# Mutating a nanobody against an XRE family transcriptional regulator

The surface covered by this nanobody was made of short stretches of helix and two loops, with small side chains, two tyrosines and exposed backbone between charged residues. It belonged to an XRE family transcriptional regulator from the Rhizobium/Agrobacterium group. Every structure and binding outcome described here was computed, not measured.

Target sequence: MSKSLSSAEHEQLIRMITRKRHAAGYTQEYVSKAIGQHQSYMAKLETGQRRLDVVEYIAISKVIGFDPAAELQVLATQFDLASFRG

Starting nanobody: DVQLVESGGGLVQAGGSLGLSCAASGTISKYNNMGWYRQAPGKQREMVATSNNVGLTLYADSAKGRFTISRDNAKNTVYLQMNSLKPEDTAVYYCNYVNLGVSTSILKYWGQGTQVTVSS

Predicted complex (target, then binder):
């Protein structure tokens, strides 16, 4: 659990989400509330303090408006299992 | 590339209404955010309203209750209905398109702008 949260792969996922949110012009608070979470949810996510499950990822994609499947395919192509395991 | 064609600006008396439209063409991503920004003389460009491809909208406080953004995804067109117009709404209104599709870079596009003038 904590290994995934601190991984380069997790950082890549979060960086992509942050870029999409900024481009769309949404604040962290707006996105957090729009998916029914506490106002600090996106801030904690974007600073690496919080894990992101697949359902939360999909919900965020619907609020921000990016293609969740296509973005996962990009991340999967870049994923390095050997690096991730250590 | 994305091209934006704006229409609907003009001169109107305070209390009146105008509708703006903006059609996007070219390399259009299914996933995008479109909207309207405005710039009054001597002021910075500010967001008025935006809408993403699933209909989620965001309004500036100055627009809430008076302006309505809508979109037709089949035509890649966004509309802004402006009611109860005030002289303070006088500005050049710019259409904005943000590509949220798969890309390593996020691309924003702007229209040429359309003048809205509200006389007292």
């Amino acid at each position: 659990m904590s290994k995934s949260l601190s991984s380069a792969e997790h950082e890549q996922l979060i960086r992509m989400i942050t870029r999409k949110r900024h481009a769309a012009g949404y604040t962290q608070e707006y996105v957090s509330k729009a998916i029914g979470q506490h106002q600090s949810y996106m801030a904690k996510l974007e600073t690496g303090q919080r894990r992101l499950d697949v359902v939360e990822y999909i919900a965020i994609s619907k609020v921000i408006g990016f293609d969740p499947a296509a973005e996962l395919q990009v991340l999967a192509t870049q994923f390095d299992l050997a690096s991730f395991r250590g | 590339d994305v091209q934006l064609v704006e229409s609907g600006g003009g001169l109107v008396q305070a209390g009146g209404s105008l509708g703006l439209s903006c059609a996007a063409s070219g390399t259009i991503s299914k996933y995008n955010n479109m909207g309207w920004y405005r710039q009054a003389p001597g002021k910075q460009r500010e967001m008025v309203a935006t809408s993403n491809n699933v209909g989620l909208t965001l309004y500036a406080d100055s627009a809430k209750g008076r302006f309505t953004i809508s979109r037709d995804n089949a035509k890649n067109t966004v509309y802004l209905q402006m009611n109860s117009l005030k002289p303070e709404d006088t500005a050049v209104y710019y259409c904005n398109y943000v590509n949220l599709g798969v890309s390593t870079s996020i691309l924003k596009y702007w229209g040429q702008g359309t003048q809205v003038t509200v006389s007292s």

Residues are numbered sequentially along each chain, not by an antibody scheme, and belong to the nanobody unless marked as the target's. In the starting model, CDR1 lay against target Gly65 to Asp67, CDR2 against target Tyr26, Tyr30 and Val63, and CDR3 across the helices bearing target Lys20 and Ala70. Each mutant was compared with its parent, the best design up to that point.

## Tyrosine in place of Asn52, histidine in place of Val102, serine in place of Ile106

Predicted affinity fell sharply with these three mutations. In the parent, Asn52 hydrogen-bonded to the backbone of target Val63, Val102 rested on target Ala70 and Glu71, and Ile106 on target Lys20 and Ala23. The mutant could not be placed reliably, so its contacts were unknown and no single mutation could be blamed.

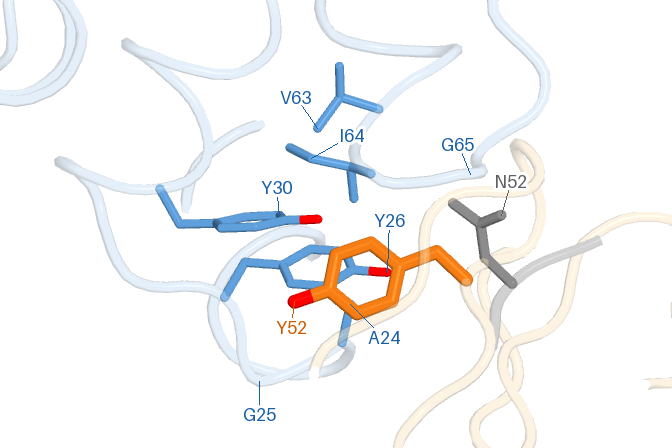
Tyrosine (orange) in place of Asn52 (gray), laid onto the parent's pose, with target residues including Tyr26 and Val63 in blue. Here and below, any dashes link polar atoms that lie close in one sampled model; only those that persist from model to model count as bonds in the text.

## Threonine in place of Asn32, arginine in place of Leu100, histidine in place of Ile106

This combination was predicted to weaken binding greatly. Asn32 had only grazed target Gly65, whereas Leu100 lay against target Ala24 and Gly65. No dependable pose emerged. Polar groups at positions 100 and 106 may have suited the target's alanine patch poorly.

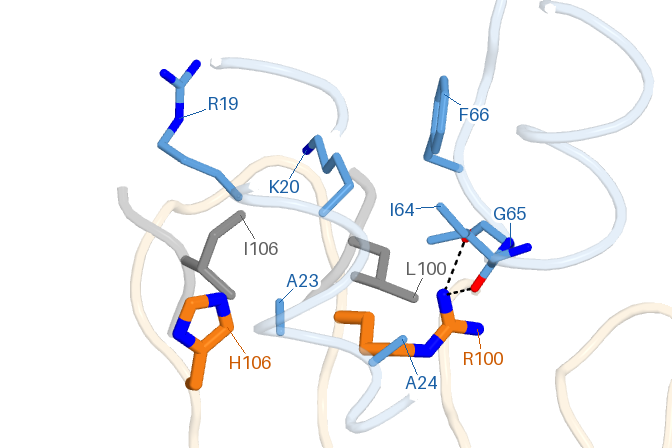
Arginine in place of Leu100 and histidine in place of Ile106, near target Lys20, Ala23 and Ala24.

## Phenylalanine in place of Val98, asparagine in place of Ile106

The pair was predicted to diminish binding severely. Both original side chains touched target Ala23, and the mutant's position was uncertain. Three different polar replacements for Ile106 had now fared badly, suggesting a need for hydrophobic packing there, although each came with other mutations.

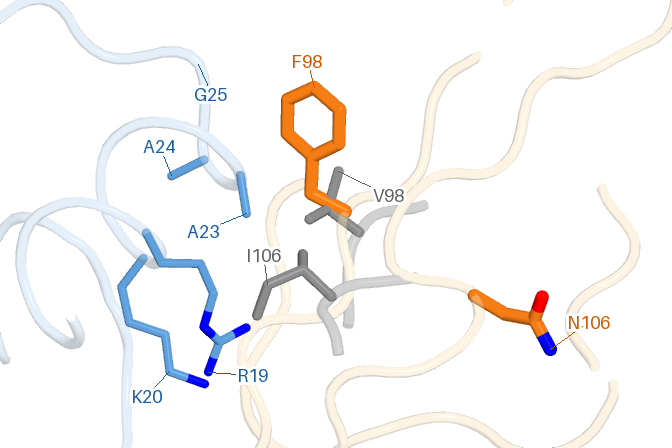
Phenylalanine in place of Val98 and asparagine in place of Ile106, near target Lys20 and Ala23.

## Aspartate in place of Asn33, tyrosine in place of Thr57

With these two mutations, predicted affinity fell. Asn33 had hydrogen-bonded to the backbone of target Ala24, and the Thr57 backbone to target Tyr30. Aspartate normally cannot donate a side-chain hydrogen bond as asparagine does, a possible explanation that could not be checked without a trustworthy pose.

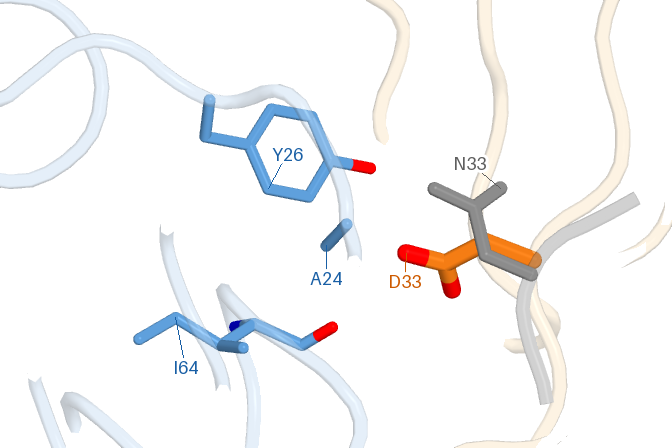
Aspartate in place of Asn33, with target Ala24, Tyr26 and Ile64.

## Methionine in place of Leu100

Methionine at this CDR3 position was predicted to strengthen binding. Where leucine had touched target Ala24 and Gly65, methionine lay against target Lys20 and Ala23 and made a backbone hydrogen bond to that lysine. Ser103 gained backbone bonds to target Lys20 and Glu71 and a contact with target Val74, while Ile106 lost touch with target Lys20.

The flexible, unbranched side chain may have let the whole loop settle better. This mutant became the parent.

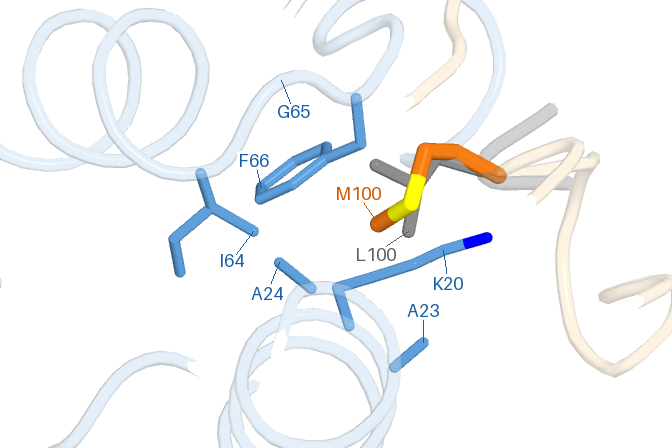
Methionine in place of Leu100, with target Lys20, Ala23, Ala24 and Gly65.

## Leucine in place of Thr50, phenylalanine in place of Leu58

Predicted affinity rose with this CDR2 pair. Thr50 had scarcely reached the target, but leucine rested on target Gly25 and Tyr26. Phenylalanine kept the contacts with target Tyr26 and Tyr30 and added target Thr27. Asn33 and Asn52 gained bonds to the backbones of target Ile64 and Lys62, respectively, although Tyr31 and Ser103 each lost some packing.

The larger side chains probably filled space around target Tyr26, and both were carried forward.

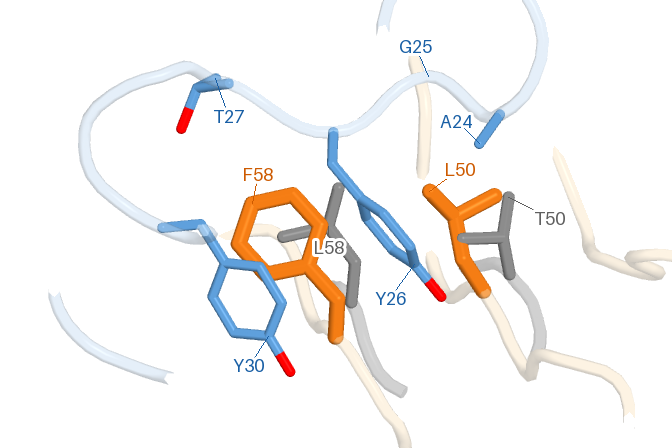
Leucine in place of Thr50 and phenylalanine in place of Leu58, near target Gly25, Tyr26, Thr27 and Tyr30.

## Tyrosine in place of Asn52, asparagine in place of Thr57

A steep fall in predicted affinity followed these mutations. The parent's Asn52 bonded to the backbones of target Lys62 and Val63, an arrangement a bulky ring would be unlikely to reproduce. The mutant had no reliable pose, and the part played by position 57 could not be separated.

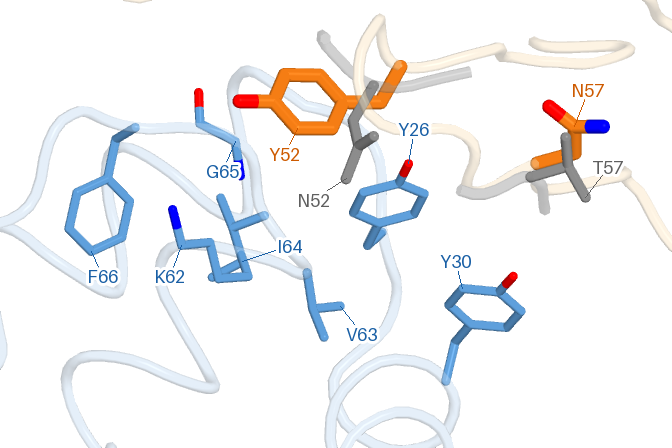
Tyrosine in place of Asn52 and asparagine in place of Thr57, near target Tyr30, Lys62 and Val63.

## Valine in place of Phe58

Valine here was predicted to weaken binding. It still touched target Tyr26 and Tyr30 but no longer met target Thr27, suggesting that position 58 benefited from a longer reach.

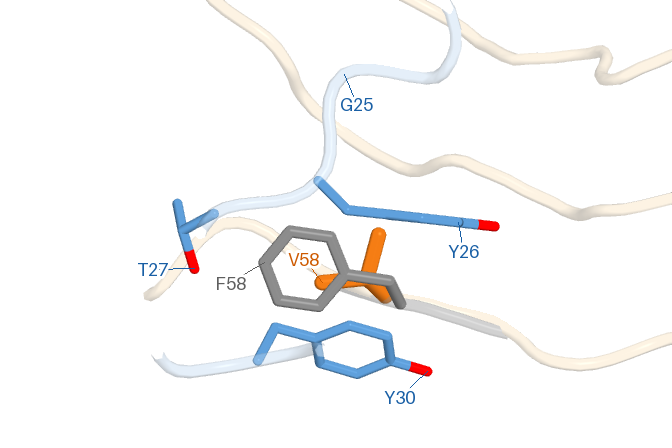
Valine in place of Phe58, with target Tyr26, Thr27 and Tyr30.

## Tyrosine in place of Asn53, tyrosine in place of Gly101

The two tyrosines were predicted to diminish binding greatly. Asn53 had only brushed target Gly65, whereas Tyr53 packed there and hydrogen-bonded to target Lys62. Tyr101, however, lost glycine's backbone bond to target Lys20 and made little contact. Ser103 also lost its bond to that lysine, Val102 left target Ala70, and Thr104 left target Arg19.

Replacing glycine may have distorted CDR3, outweighing new contacts made by Tyr53, Met100 and Ser103.

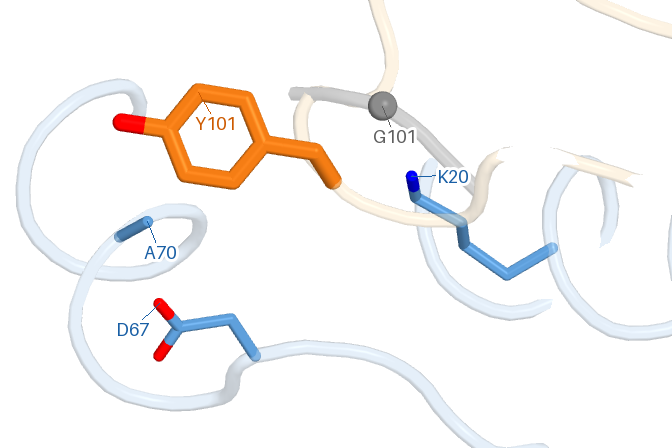
Tyrosine in place of Gly101, with target Lys20, Asp67 and Ala70.

## Threonine in place of Ser103

Predicted affinity fell with this conservative mutation. Serine's backbone had bonded to target Arg19, Lys20 and Glu71; threonine bonded only to the glutamate, through backbone and side chain. Met100 lost its bond to target Lys20 too, so the added methyl group may have shifted the loop.

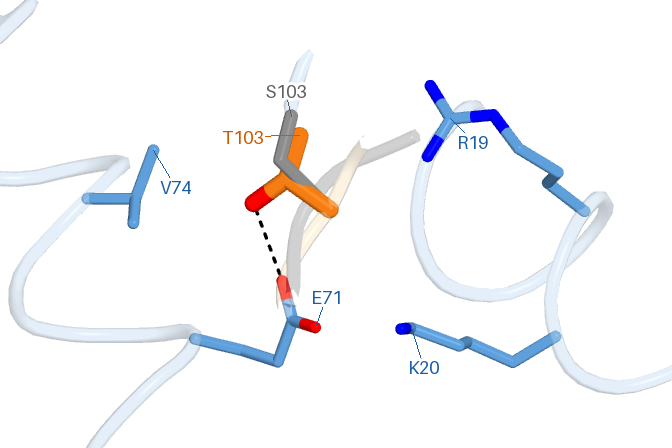
Threonine in place of Ser103, with target Arg19, Lys20, Glu71 and Val74.

## Phenylalanine in place of Tyr31, phenylalanine in place of Leu56, glutamate in place of Phe58

Together, these mutations were predicted to boost binding. Phe31 kept tyrosine's contacts with target Phe66 and Asp67 and added target Gly65. Leu56 had touched only target Val63, while Phe56 also reached target Ala34 and Lys62 and made a backbone bond to target Tyr26. Glu58 retained the ring's packing partners and hydrogen-bonded to both the backbone and side chain of target Thr27.

Broader packing and new polar contacts could both have helped. All three mutations passed into the new parent.

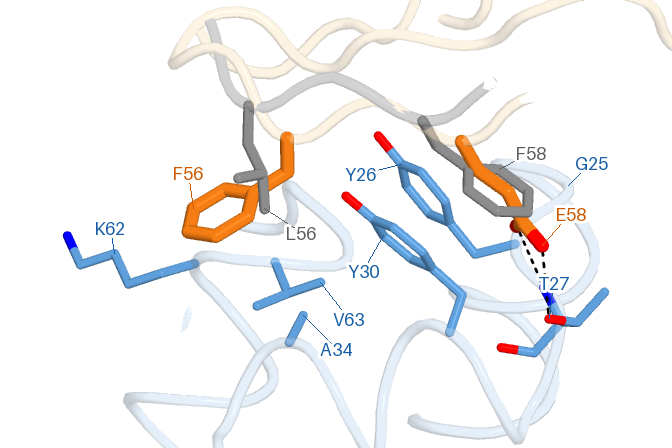
Glutamate in place of Phe58 and phenylalanine in place of Leu56, near target Thr27, Ala34, Lys62 and Val63.

## Threonine in place of Phe56, valine in place of Glu58

This pair was predicted to weaken binding severely. Thr56 touched target Tyr30 and Val63 and bonded to the backbone of target Lys62, but missed target Ala34. Val58 lost all contact with target Thr27, and Asn52 and Met100 lost backbone bonds. Both short side chains apparently covered too little of the surface.

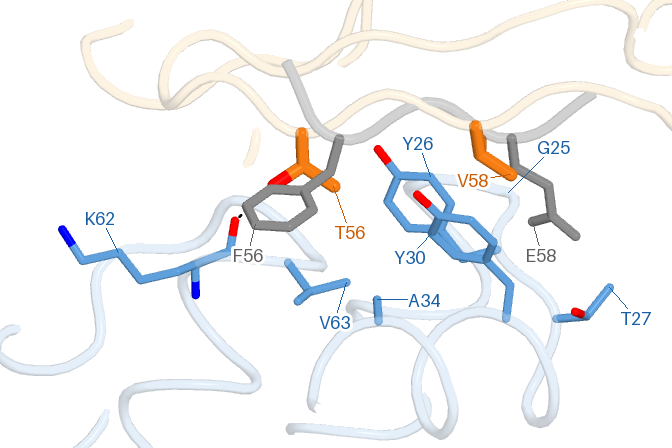
Threonine in place of Phe56 and valine in place of Glu58, near target Thr27, Tyr30, Ala34 and Val63.

## Tyrosine in place of Asn52, valine in place of Thr57

Predicted affinity fell far below the parent's with this combination. Asn52 had linked target Tyr26, Lys62 and Val63 through hydrogen bonds, while the Thr57 backbone held target Tyr30. No credible complex was obtained, leaving the new contacts unknown.

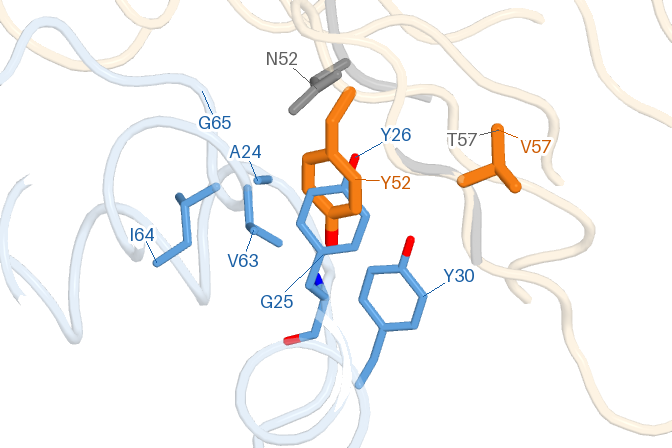
Tyrosine in place of Asn52 and valine in place of Thr57, laid onto the parent's pose near target Tyr26, Tyr30 and Val63.

## Asparagine in place of Glu58

This single mutation was predicted to diminish binding sharply. Asparagine stayed against target Tyr26 and Tyr30 but lost both packing and hydrogen bonds to target Thr27. Polarity alone seemed insufficient: glutamate's extra length, and perhaps its charge, suited this spot.

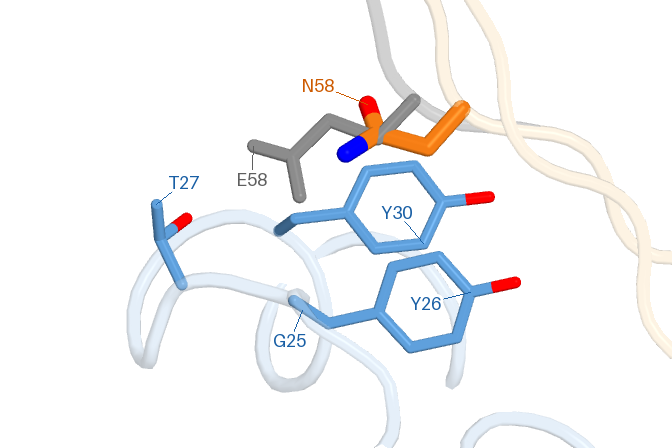
Asparagine in place of Glu58, with target Tyr26, Thr27 and Tyr30.

## Threonine in place of Leu50, threonine in place of Glu58, leucine in place of Met100

For this triple mutant, predicted affinity fell steeply. Thr50 hardly met the target, and Thr58 kept only target Tyr26. Leu100 lay on target Ala24, Gly65 and Phe66 and gave up target Lys20, as did Ser103. The losses fitted the earlier results at these positions, though their separate costs were unknown.

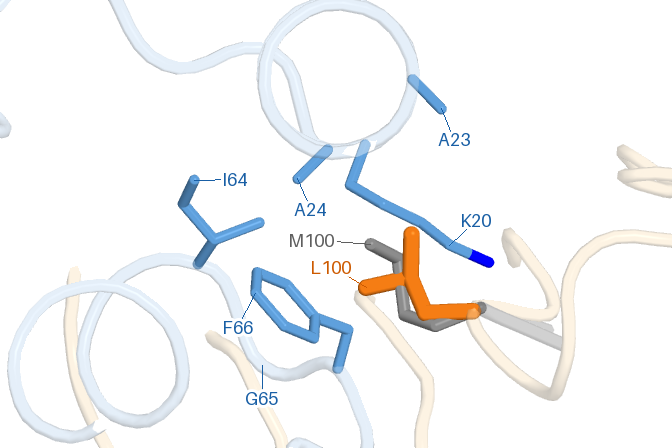
Leucine in place of Met100, with target Lys20, Ala24, Gly65 and Phe66.

## Phenylalanine in place of Glu58, tyrosine in place of Thr104

The two aromatic residues were predicted to weaken binding. Phe58 preserved the packing but not the hydrogen bonds to target Thr27, and Tyr104 touched target Arg19 as threonine had. Met100 lost its bond to target Lys20 and its contact with target Ala24. The missing hydrogen bonds were a plausible cause.

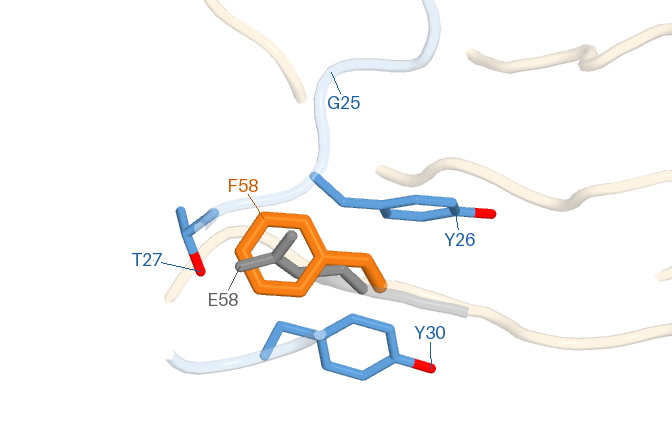
Phenylalanine in place of Glu58, with target Tyr26, Thr27 and Tyr30.

## Tyrosine in place of Asn52

On its own, this mutation was predicted to weaken binding greatly. Asparagine had bonded to target Tyr26, Lys62 and Val63, whereas tyrosine again left the nanobody without a convincing pose. The ring probably could not fit where the small amide met the target's backbone, which may also explain the earlier mutants that carried it.

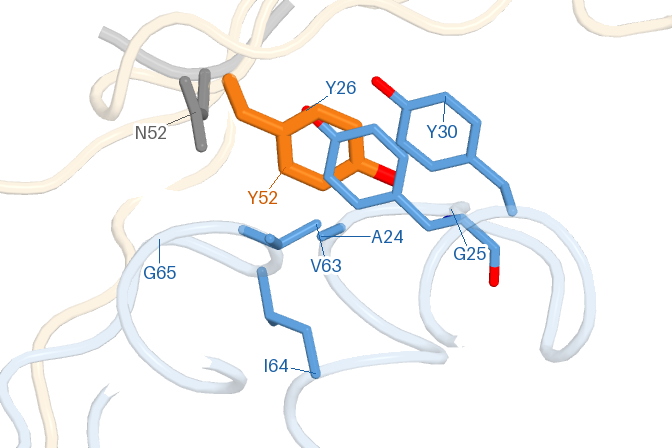
Tyrosine in place of Asn52, laid onto the parent's pose near target Tyr26, Val63 and Ile64.

## The resulting nanobody

The best design carried phenylalanine in place of Tyr31, leucine in place of Thr50, phenylalanine in place of Leu56, glutamate in place of Leu58 and methionine in place of Leu100. Its predicted affinity rose far above that of the starting nanobody, and its interface was modelled with confidence.

Final sequence: DVQLVESGGGLVQAGGSLGLSCAASGTISKFNNMGWYRQAPGKQREMVALSNNVGFTEYADSAKGRFTISRDNAKNTVYLQMNSLKPEDTAVYYCNYVNMGVSTSILKYWGQGTQVTVSS

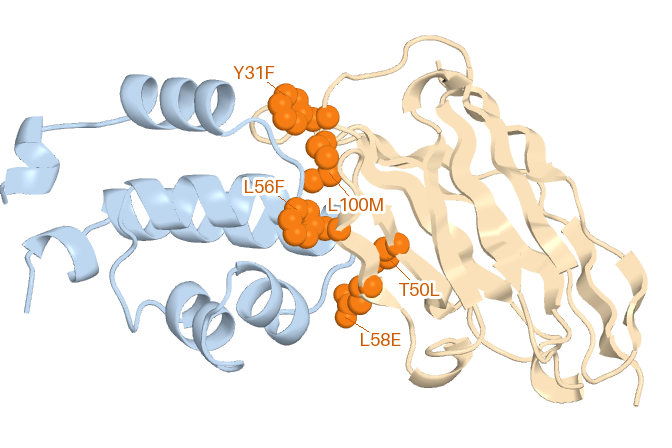
The whole final complex, with the target pale blue, the nanobody pale orange and side chains that differ from the start as orange spheres.

## What this target wants from a binder

In CDR2, the predictions favored asparagine at position 52, bonding to the backbones of target Lys62 and Val63, and glutamate at 58, long enough to lie against target Tyr26 and Tyr30 while bonding to target Thr27. Single mutations supported both choices. Hydrophobic packing by Leu50, Phe56 and CDR1's Phe31 was also favored, although these were tested only in combinations.

In CDR3, the predictions favored flexible methionine at 100 and the small residues Gly101 and Ser103, which appeared to keep the loop's backbone within bonding distance of target Lys20.

They argued most directly against tyrosine at 52, short side chains at 58 and threonine at 103. Combined mutations also cautioned against aspartate at 33, bulk at 101 and polar residues at 106. Overall, the predictions favored side chains that extended packing while preserving the backbone hydrogen bonds across the interface.